# Minibinder design against a secreted protein from Verticillium

The target was a secreted protein from Verticillium.

Target sequence: MHVPTQLAVSLLAGLATADFYLWSGSCSTSSGLKFPLSVASNSGPCSGTVWKGDWGSNIMNTTDPCNKNAEYWYKRTGSGTYDLFRDLAGTRKVGNCKDGGRVVQTCGLTPIVCSMGRIGHCKTPTCNMKN

Starting binder: MKLTKVTIEVVPQLGLRFYMFELETEENTILVVFYPFKNSKRVYTQLVVIPKDKSKPVMEEPFYVTKEERKELAKALLSL

This is the structural model for those sequences.
Amino acid sequence: MHVPTQLAVSLLAGLATADFYLWSGSCSTSSGLKFPLSVASNSGPCSGTVWKGDWGSNIMNTTDPCNKNAEYWYKRTGSGTYDLFRDLAGTRKVGNCKDGGRVVQTCGLTPIVCSMGRIGHCKTPTCNMKN
Amino acid sequence: MKLTKVTIEVVPQLGLRFYMFELETEENTILVVFYPFKNSKRVYTQLVVIPKDKSKPVMEEPFYVTKEERKELAKALLSL
């Protein structure tokens, strides 16, 4: 009888922290104009919520990919790292983001095409993906 | 300042429908882009200034507007 051992392993796997990724990239419109686009997502850069990158600012904002009626404010703490807040003033810290790796992915999202880089790996209890 | 193009594009994978207003001045191409995400009370908005002088940087400023402010801004842009 090894049921208790298998159950213990399953319980440990179910305690993984909630997370999502930040993707930042460049898109072309159907007319050929380029603009930046960012996505906060736990399912890759070709679906998720829009996030606008930090162009000379230490502060960014997205819709929460786990709760579309809420948002995150990201304050840069270093190269590729951020603190995660519920408010612009930064009084309610809810998590942090670390380097997202060196992953690049192209999204053919007719009518736009985007080249997306994974810049952040964000962990927060408020984006709970348990189950 | 002259409105030269209006584009409405749908990206269902991102839950995104965006509206792009392209304006021309003597010195710049200006984009005003509204991202009225289905699940958002505010409309993410992007102002992009692309200088015709290629030695100058492209400038961009994001901000949020209410749905009513987007309507008033779009109305103003359509009158240009």

All structures and binding outcomes described here were predicted by computation, and none was measured.

## The binder's strands and loops

The first design changed binder glutamine 13, in a loop, to valine. The starting binder, which served as the initial template, had no reliable placement on the target, so the glutamine had no assignable partners. The mutation came out behind in the prediction. Its placement was also uncertain, leaving no contacts to explain the result.

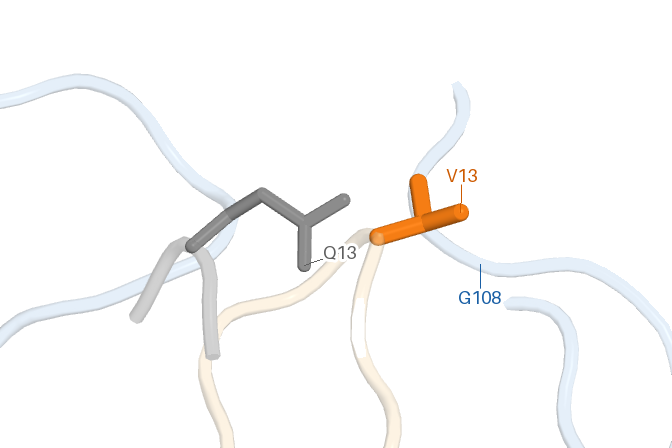
Glutamine 13 to valine near target Gly108, with the old binder laid onto the new pose, the old side chain gray, the new one orange and the target blue. Dashes in these pictures mark polar contacts in a single prediction; the text goes by what most predictions agree on, which may be fewer bonds.

Glutamate 22 to proline altered the binder's second strand, again without known partners. This design underperformed in silico and had no dependable pose. Proline lacks a backbone amide hydrogen, so it may have disturbed strand pairing.

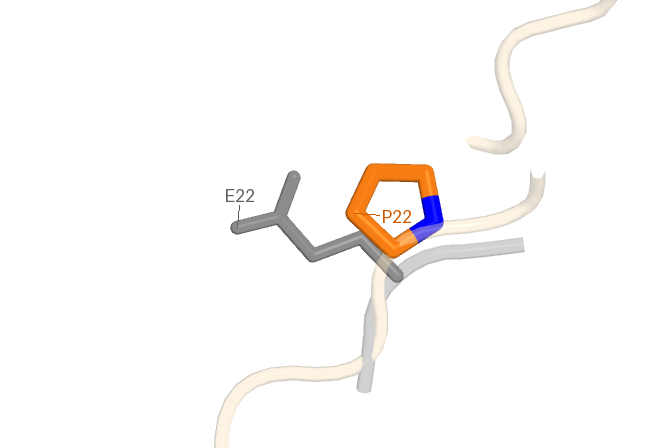
Glutamate 22 to proline, with the old binder laid onto the new pose and no target residue nearby.

In the first strand, lysine 5, whose contacts were likewise unknown, became methionine. The mutation was expected to reduce affinity. The binding mode remained unresolved and offered no explanation.

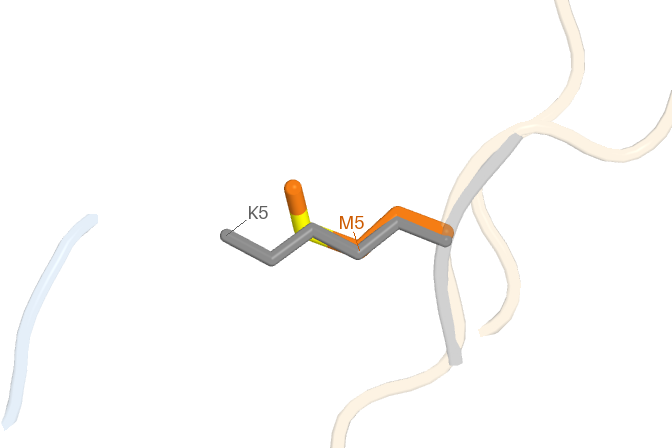
Lysine 5 to methionine, with the old binder overlaid on the new pose and no target residue in range.

The next design paired tyrosine 35 to isoleucine, in a loop, with tyrosine 44 to valine, in the fourth strand. Neither tyrosine had defined partners. The pair came out behind in the prediction, still without a settled pose. Losing aromatic surface may have mattered, but the two effects could not be separated.

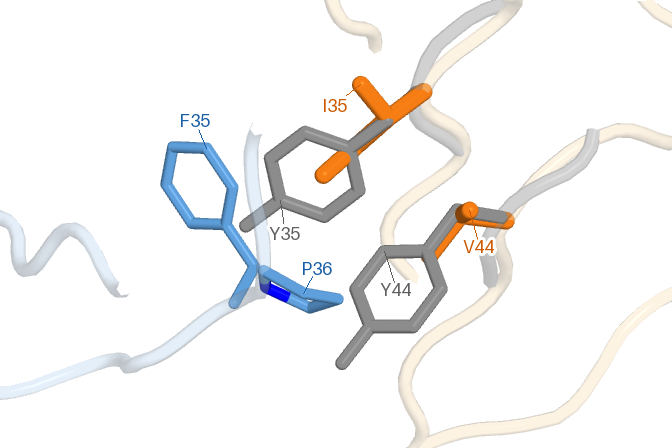
Tyrosine 35 to isoleucine and tyrosine 44 to valine by target Phe35 and Pro36, with the old binder laid onto the new pose.

Valine 10 to leucine lengthened a first-strand side chain with no established contacts. It outperformed the starting binder in silico and became the template. The binder now had a credible pose, in which Leu10 only grazed target Thr110 and Pro111, too light a contact to explain the gain.

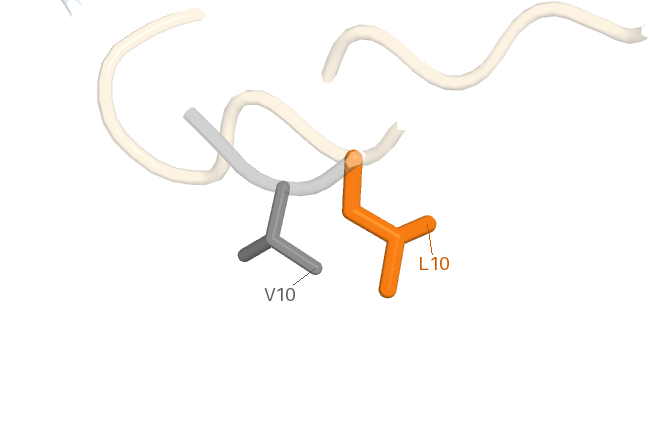
Valine 10 to leucine, with no target residue close enough to draw.

## Around target Pro111, Ile112 and Val50

One design combined glutamate 9 to glutamine, leucine 14 to phenylalanine and tyrosine 44 to methionine. In the template, Glu9 rested on target Pro111, the loop residue Leu14 lay against target Val39, Ser47 and Leu109, and Tyr44 brushed target Pro36. The combination was expected to reduce affinity greatly. No reliable pose remained, and no single mutation could be blamed.

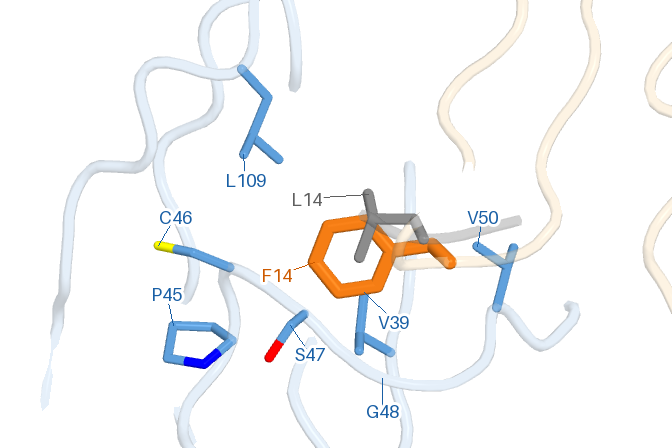
Leucine 14 to phenylalanine, laid onto the earlier pose, near target Val39, Ser47 and Leu109.

Glutamate 9 to proline came with phenylalanine 18 to valine and tyrosine 64 to serine. Of these strand residues, Glu9 had met target Pro111, Phe18 target Thr29 and Ile112, and Tyr64 target Lys52. The design fell far behind in the prediction and could not be placed with confidence. A proline within a strand and the removal of aromatic rings were both plausible causes.

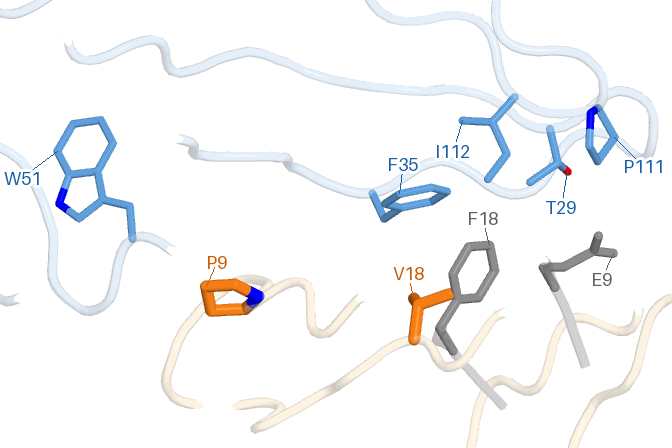
Phenylalanine 18 to valine and glutamate 9 to proline, with target Thr29, Pro111 and Ile112.

Another design changed glutamate 9 to arginine, phenylalanine 37 to tyrosine and tyrosine 64 to lysine. The old residues had contacted target Pro111, Val50 and Lys52, respectively. It underperformed badly in silico, losing its defined pose. Added positive charge, particularly near target Lys52, may have contributed, as may the new hydroxyl near target Val50.

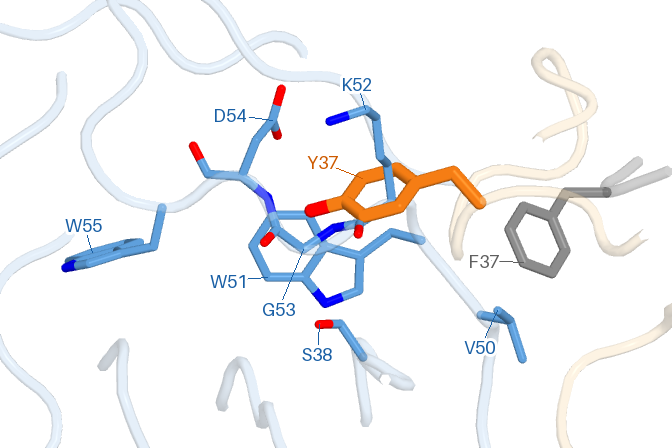
Phenylalanine 37 to tyrosine, laid onto the earlier pose, beside target Val50, Trp51 and Lys52.

Isoleucine 8, a first-strand residue with no persistent target contact, was changed to glutamate. Predicted affinity was essentially unchanged, and the template was retained. Glu8 found no lasting partner either, although binder Leu16 gained contact with target Phe35. The position probably contributed little to the interface.

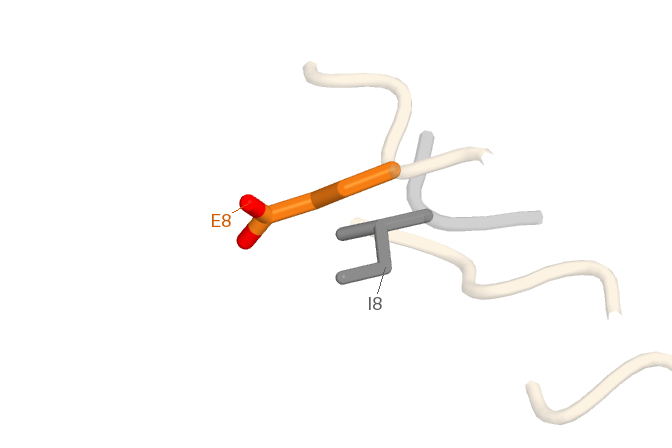
Isoleucine 8 to glutamate, with no target residue within drawing distance.

Phenylalanine 37 to methionine and tyrosine 44 to valine replaced a loop ring lying on target Val50 and a strand ring skimming target Pro36. Together they came out far behind in the prediction. The pose became uncertain, perhaps because neither replacement offered a broad, rigid face.

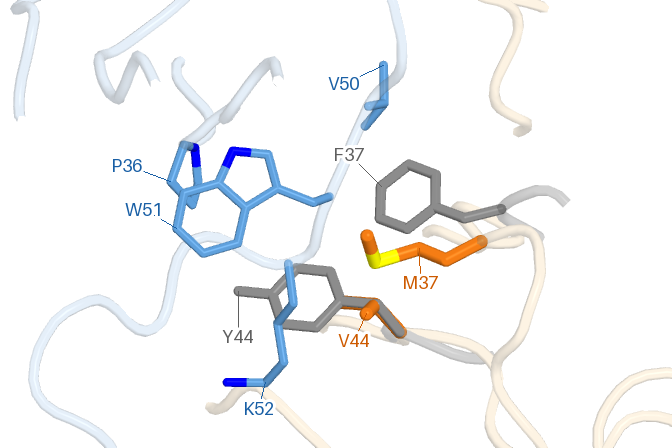
Phenylalanine 37 to methionine and tyrosine 44 to valine, laid onto the earlier pose, near target Pro36 and Val50.

## Around target Phe35 and Leu109

Leucine 14 to phenylalanine was next combined with tyrosine 35 to leucine. Binder Leu14 had touched target Val39, Ser47 and Leu109, while binder Tyr35 leaned on target Phe35. The pair was expected to reduce affinity. Phe14 kept those partners and added target Leu37, Pro45, Cys46 and Ile112, and binder Leu35 still met target Phe35. Broader contact was therefore not enough: the larger ring may have fitted poorly, or losing the tyrosine may have outweighed it.

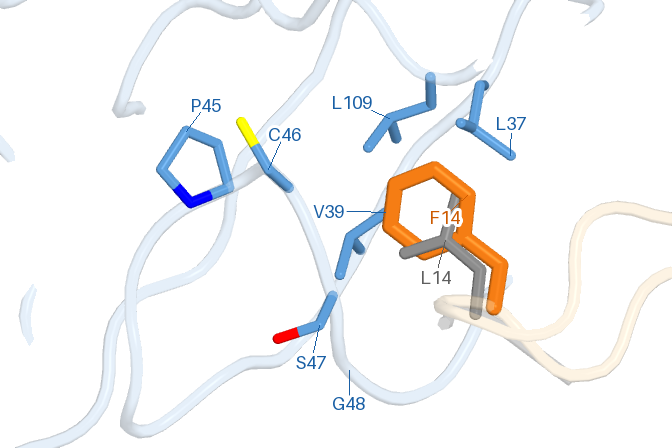
Leucine 14 to phenylalanine among target Leu37, Val39, Pro45, Cys46, Ser47 and Leu109.

Glutamine 13 to glutamate, phenylalanine 18 to alanine and glutamine 46 to glutamate were made together. Binder Gln13 had lain against target Leu109 and formed a hydrogen bond between its backbone and that of target Gly48. Phe18 had covered target Thr29 and Ile112, and Gln46 had just reached target Lys34, Phe35 and Pro36. The design underperformed by a wide margin in silico and had no trustworthy pose. New charges beside nonpolar surface, or a gap left by the ring, could have been responsible.

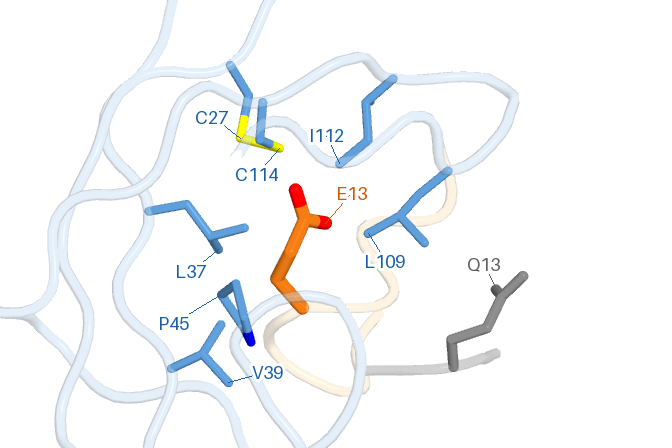
Glutamine 13 to glutamate, laid onto the earlier pose, near target Leu37, Leu109 and Ile112.

The following design carried leucine 10 to valine, threonine 45 to serine and leucine 73 to methionine. Leu10 had grazed target Thr110 and Pro111, while Thr45 in the fourth strand and Leu73 in the helix had no consistent target partners. It came out ahead in the prediction and became the template. The restored Val10 made the same faint contacts. Binder Leu14 exchanged target Val39 and Ser47 for target Leu37, and binder Leu16 gained target Phe35. This suggested an indirect adjustment of the fit, attributable to no one mutation, and showed that Leu10 was not required.

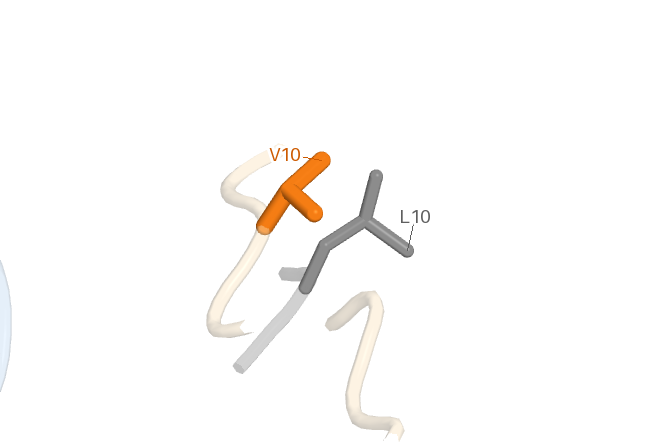
Leucine 10 to valine, with no target residue near enough to show.

Tyrosine 35 to tryptophan enlarged the binder ring that sat against target Phe35. A large reduction in affinity was predicted. Trp35 still met that residue, but the pose moved, separating binder Leu14 from target Leu37 and binder Tyr44 from target Phe35. The indole was probably too bulky to share this surface with its neighbours.

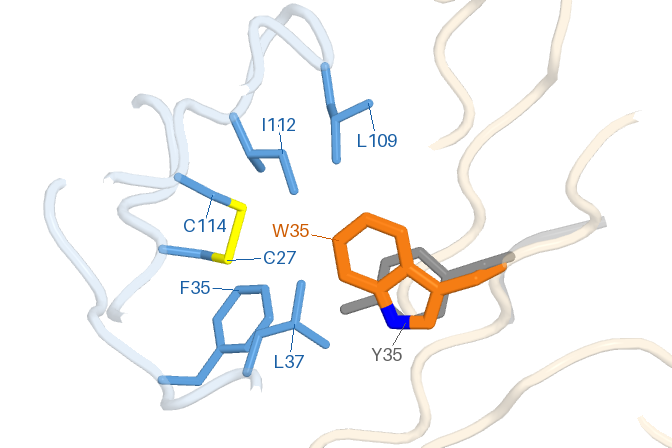
Tyrosine 35 to tryptophan, with the old binder laid onto the new pose, near target Phe35, Leu37 and Ile112.

Glutamine 13 to tyrosine and asparagine 39 to histidine then accompanied tyrosine 35 to tryptophan. In the template's loops, Gln13 contacted target Leu109, Asn39 brushed target Lys52, and Tyr35 met target Phe35. This design came out far behind in the prediction, with no clear placement. Tryptophan alone had been costly, so the other mutations could not be judged.

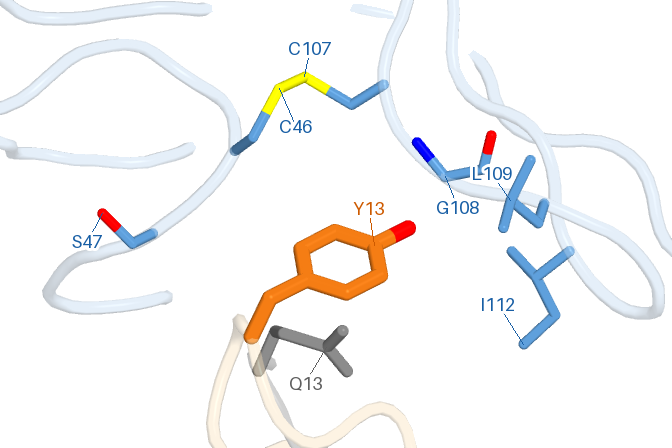
Glutamine 13 to tyrosine beside target Ser47, Gly108 and Leu109.

## Around target Ser31, Val50 and Lys52

Methionine 20 to glutamate was paired with asparagine 39 to aspartate. Met20, in the binder's second strand, had made glancing contact with target Ser31 and Leu33, as Asn39 had with target Lys52. The pair was expected to enhance affinity and was carried forward. Glu20 formed a hydrogen bond to target Ser31, Asp39 lightly met target Gly48, Thr49 and Val50, and binder Gln13 gained target Ser47. A carboxylate suits a serine hydroxyl, making that bond a plausible contributor, although neither mutation was tested alone.

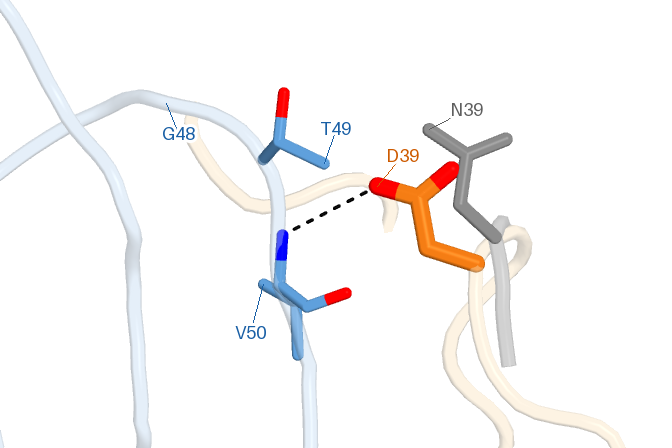
Asparagine 39 to aspartate beside target Gly48, Thr49 and Val50.

Arginine 42 to aspartate reversed a fourth-strand charge that had sat close to target Lys52. The design outperformed the template in silico and replaced it. Asp42 made no lasting target contact, so relief of repulsion between positive charges was a likelier explanation than a new salt bridge.

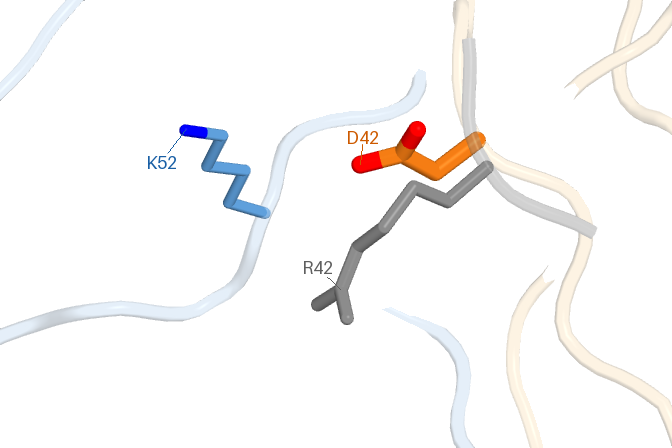
Arginine 42 to aspartate, shown with target Lys52.

Phenylalanine 37 to methionine was then made alone, where the binder's ring lay across target Phe35, Leu37 and Val50. It came out behind in the prediction. Met37 kept the same partners, but binder Glu20 lost its hydrogen bond to target Ser31. The rigid ring may have held the binder in position better than a flexible chain did.

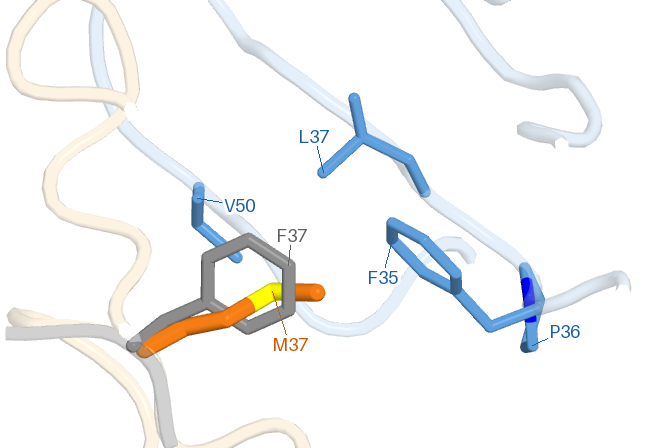
Phenylalanine 37 to methionine among target Phe35, Pro36, Leu37 and Val50.

## The whole interface

The best design came out far ahead of the starting binder in the prediction and had a confidently modelled interface. It carried methionine 20 to glutamate, asparagine 39 to aspartate, arginine 42 to aspartate, threonine 45 to serine and leucine 73 to methionine.

Final binder: MKLTKVTIEVVPQLGLRFYEFELETEENTILVVFYPFKDSKDVYSQLVVIPKDKSKPVMEEPFYVTKEERKEMAKALLSL

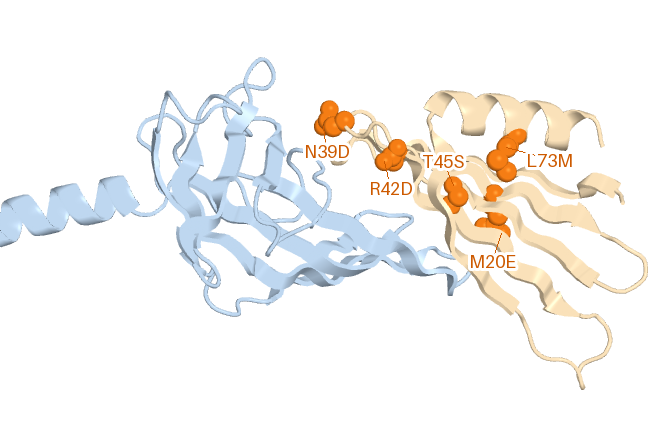
The final complex, with the target pale blue, the binder pale orange and side chains that differ from the start as orange spheres.

The predictions favored a largely hydrophobic binding face. Binder Leu16, Tyr35, Phe37 and Tyr44 gathered around target Phe35, with Phe37 also reaching target Leu37 and Val50. Binder Val11, Gln13 and Leu14 covered target Leu109, Glu9 and Phe18 met target Pro111, and Val33 lay on target Leu33. Single mutations supported tyrosine over tryptophan at binder position 35 and phenylalanine over methionine at 37. The case for keeping Glu9, Leu14, Phe18 and Tyr44 was less direct, because they were changed only in combinations.

Around that face, the predictions favored hydrogen-bonding side chains, with binder Glu20 reaching target Ser31 and Gln46 the backbone of target Lys34, and they preferred aspartate to arginine at binder position 42. They argued against strand prolines, removing interface aromatics, adding bulk against target Phe35 and placing positive charge near target Lys52.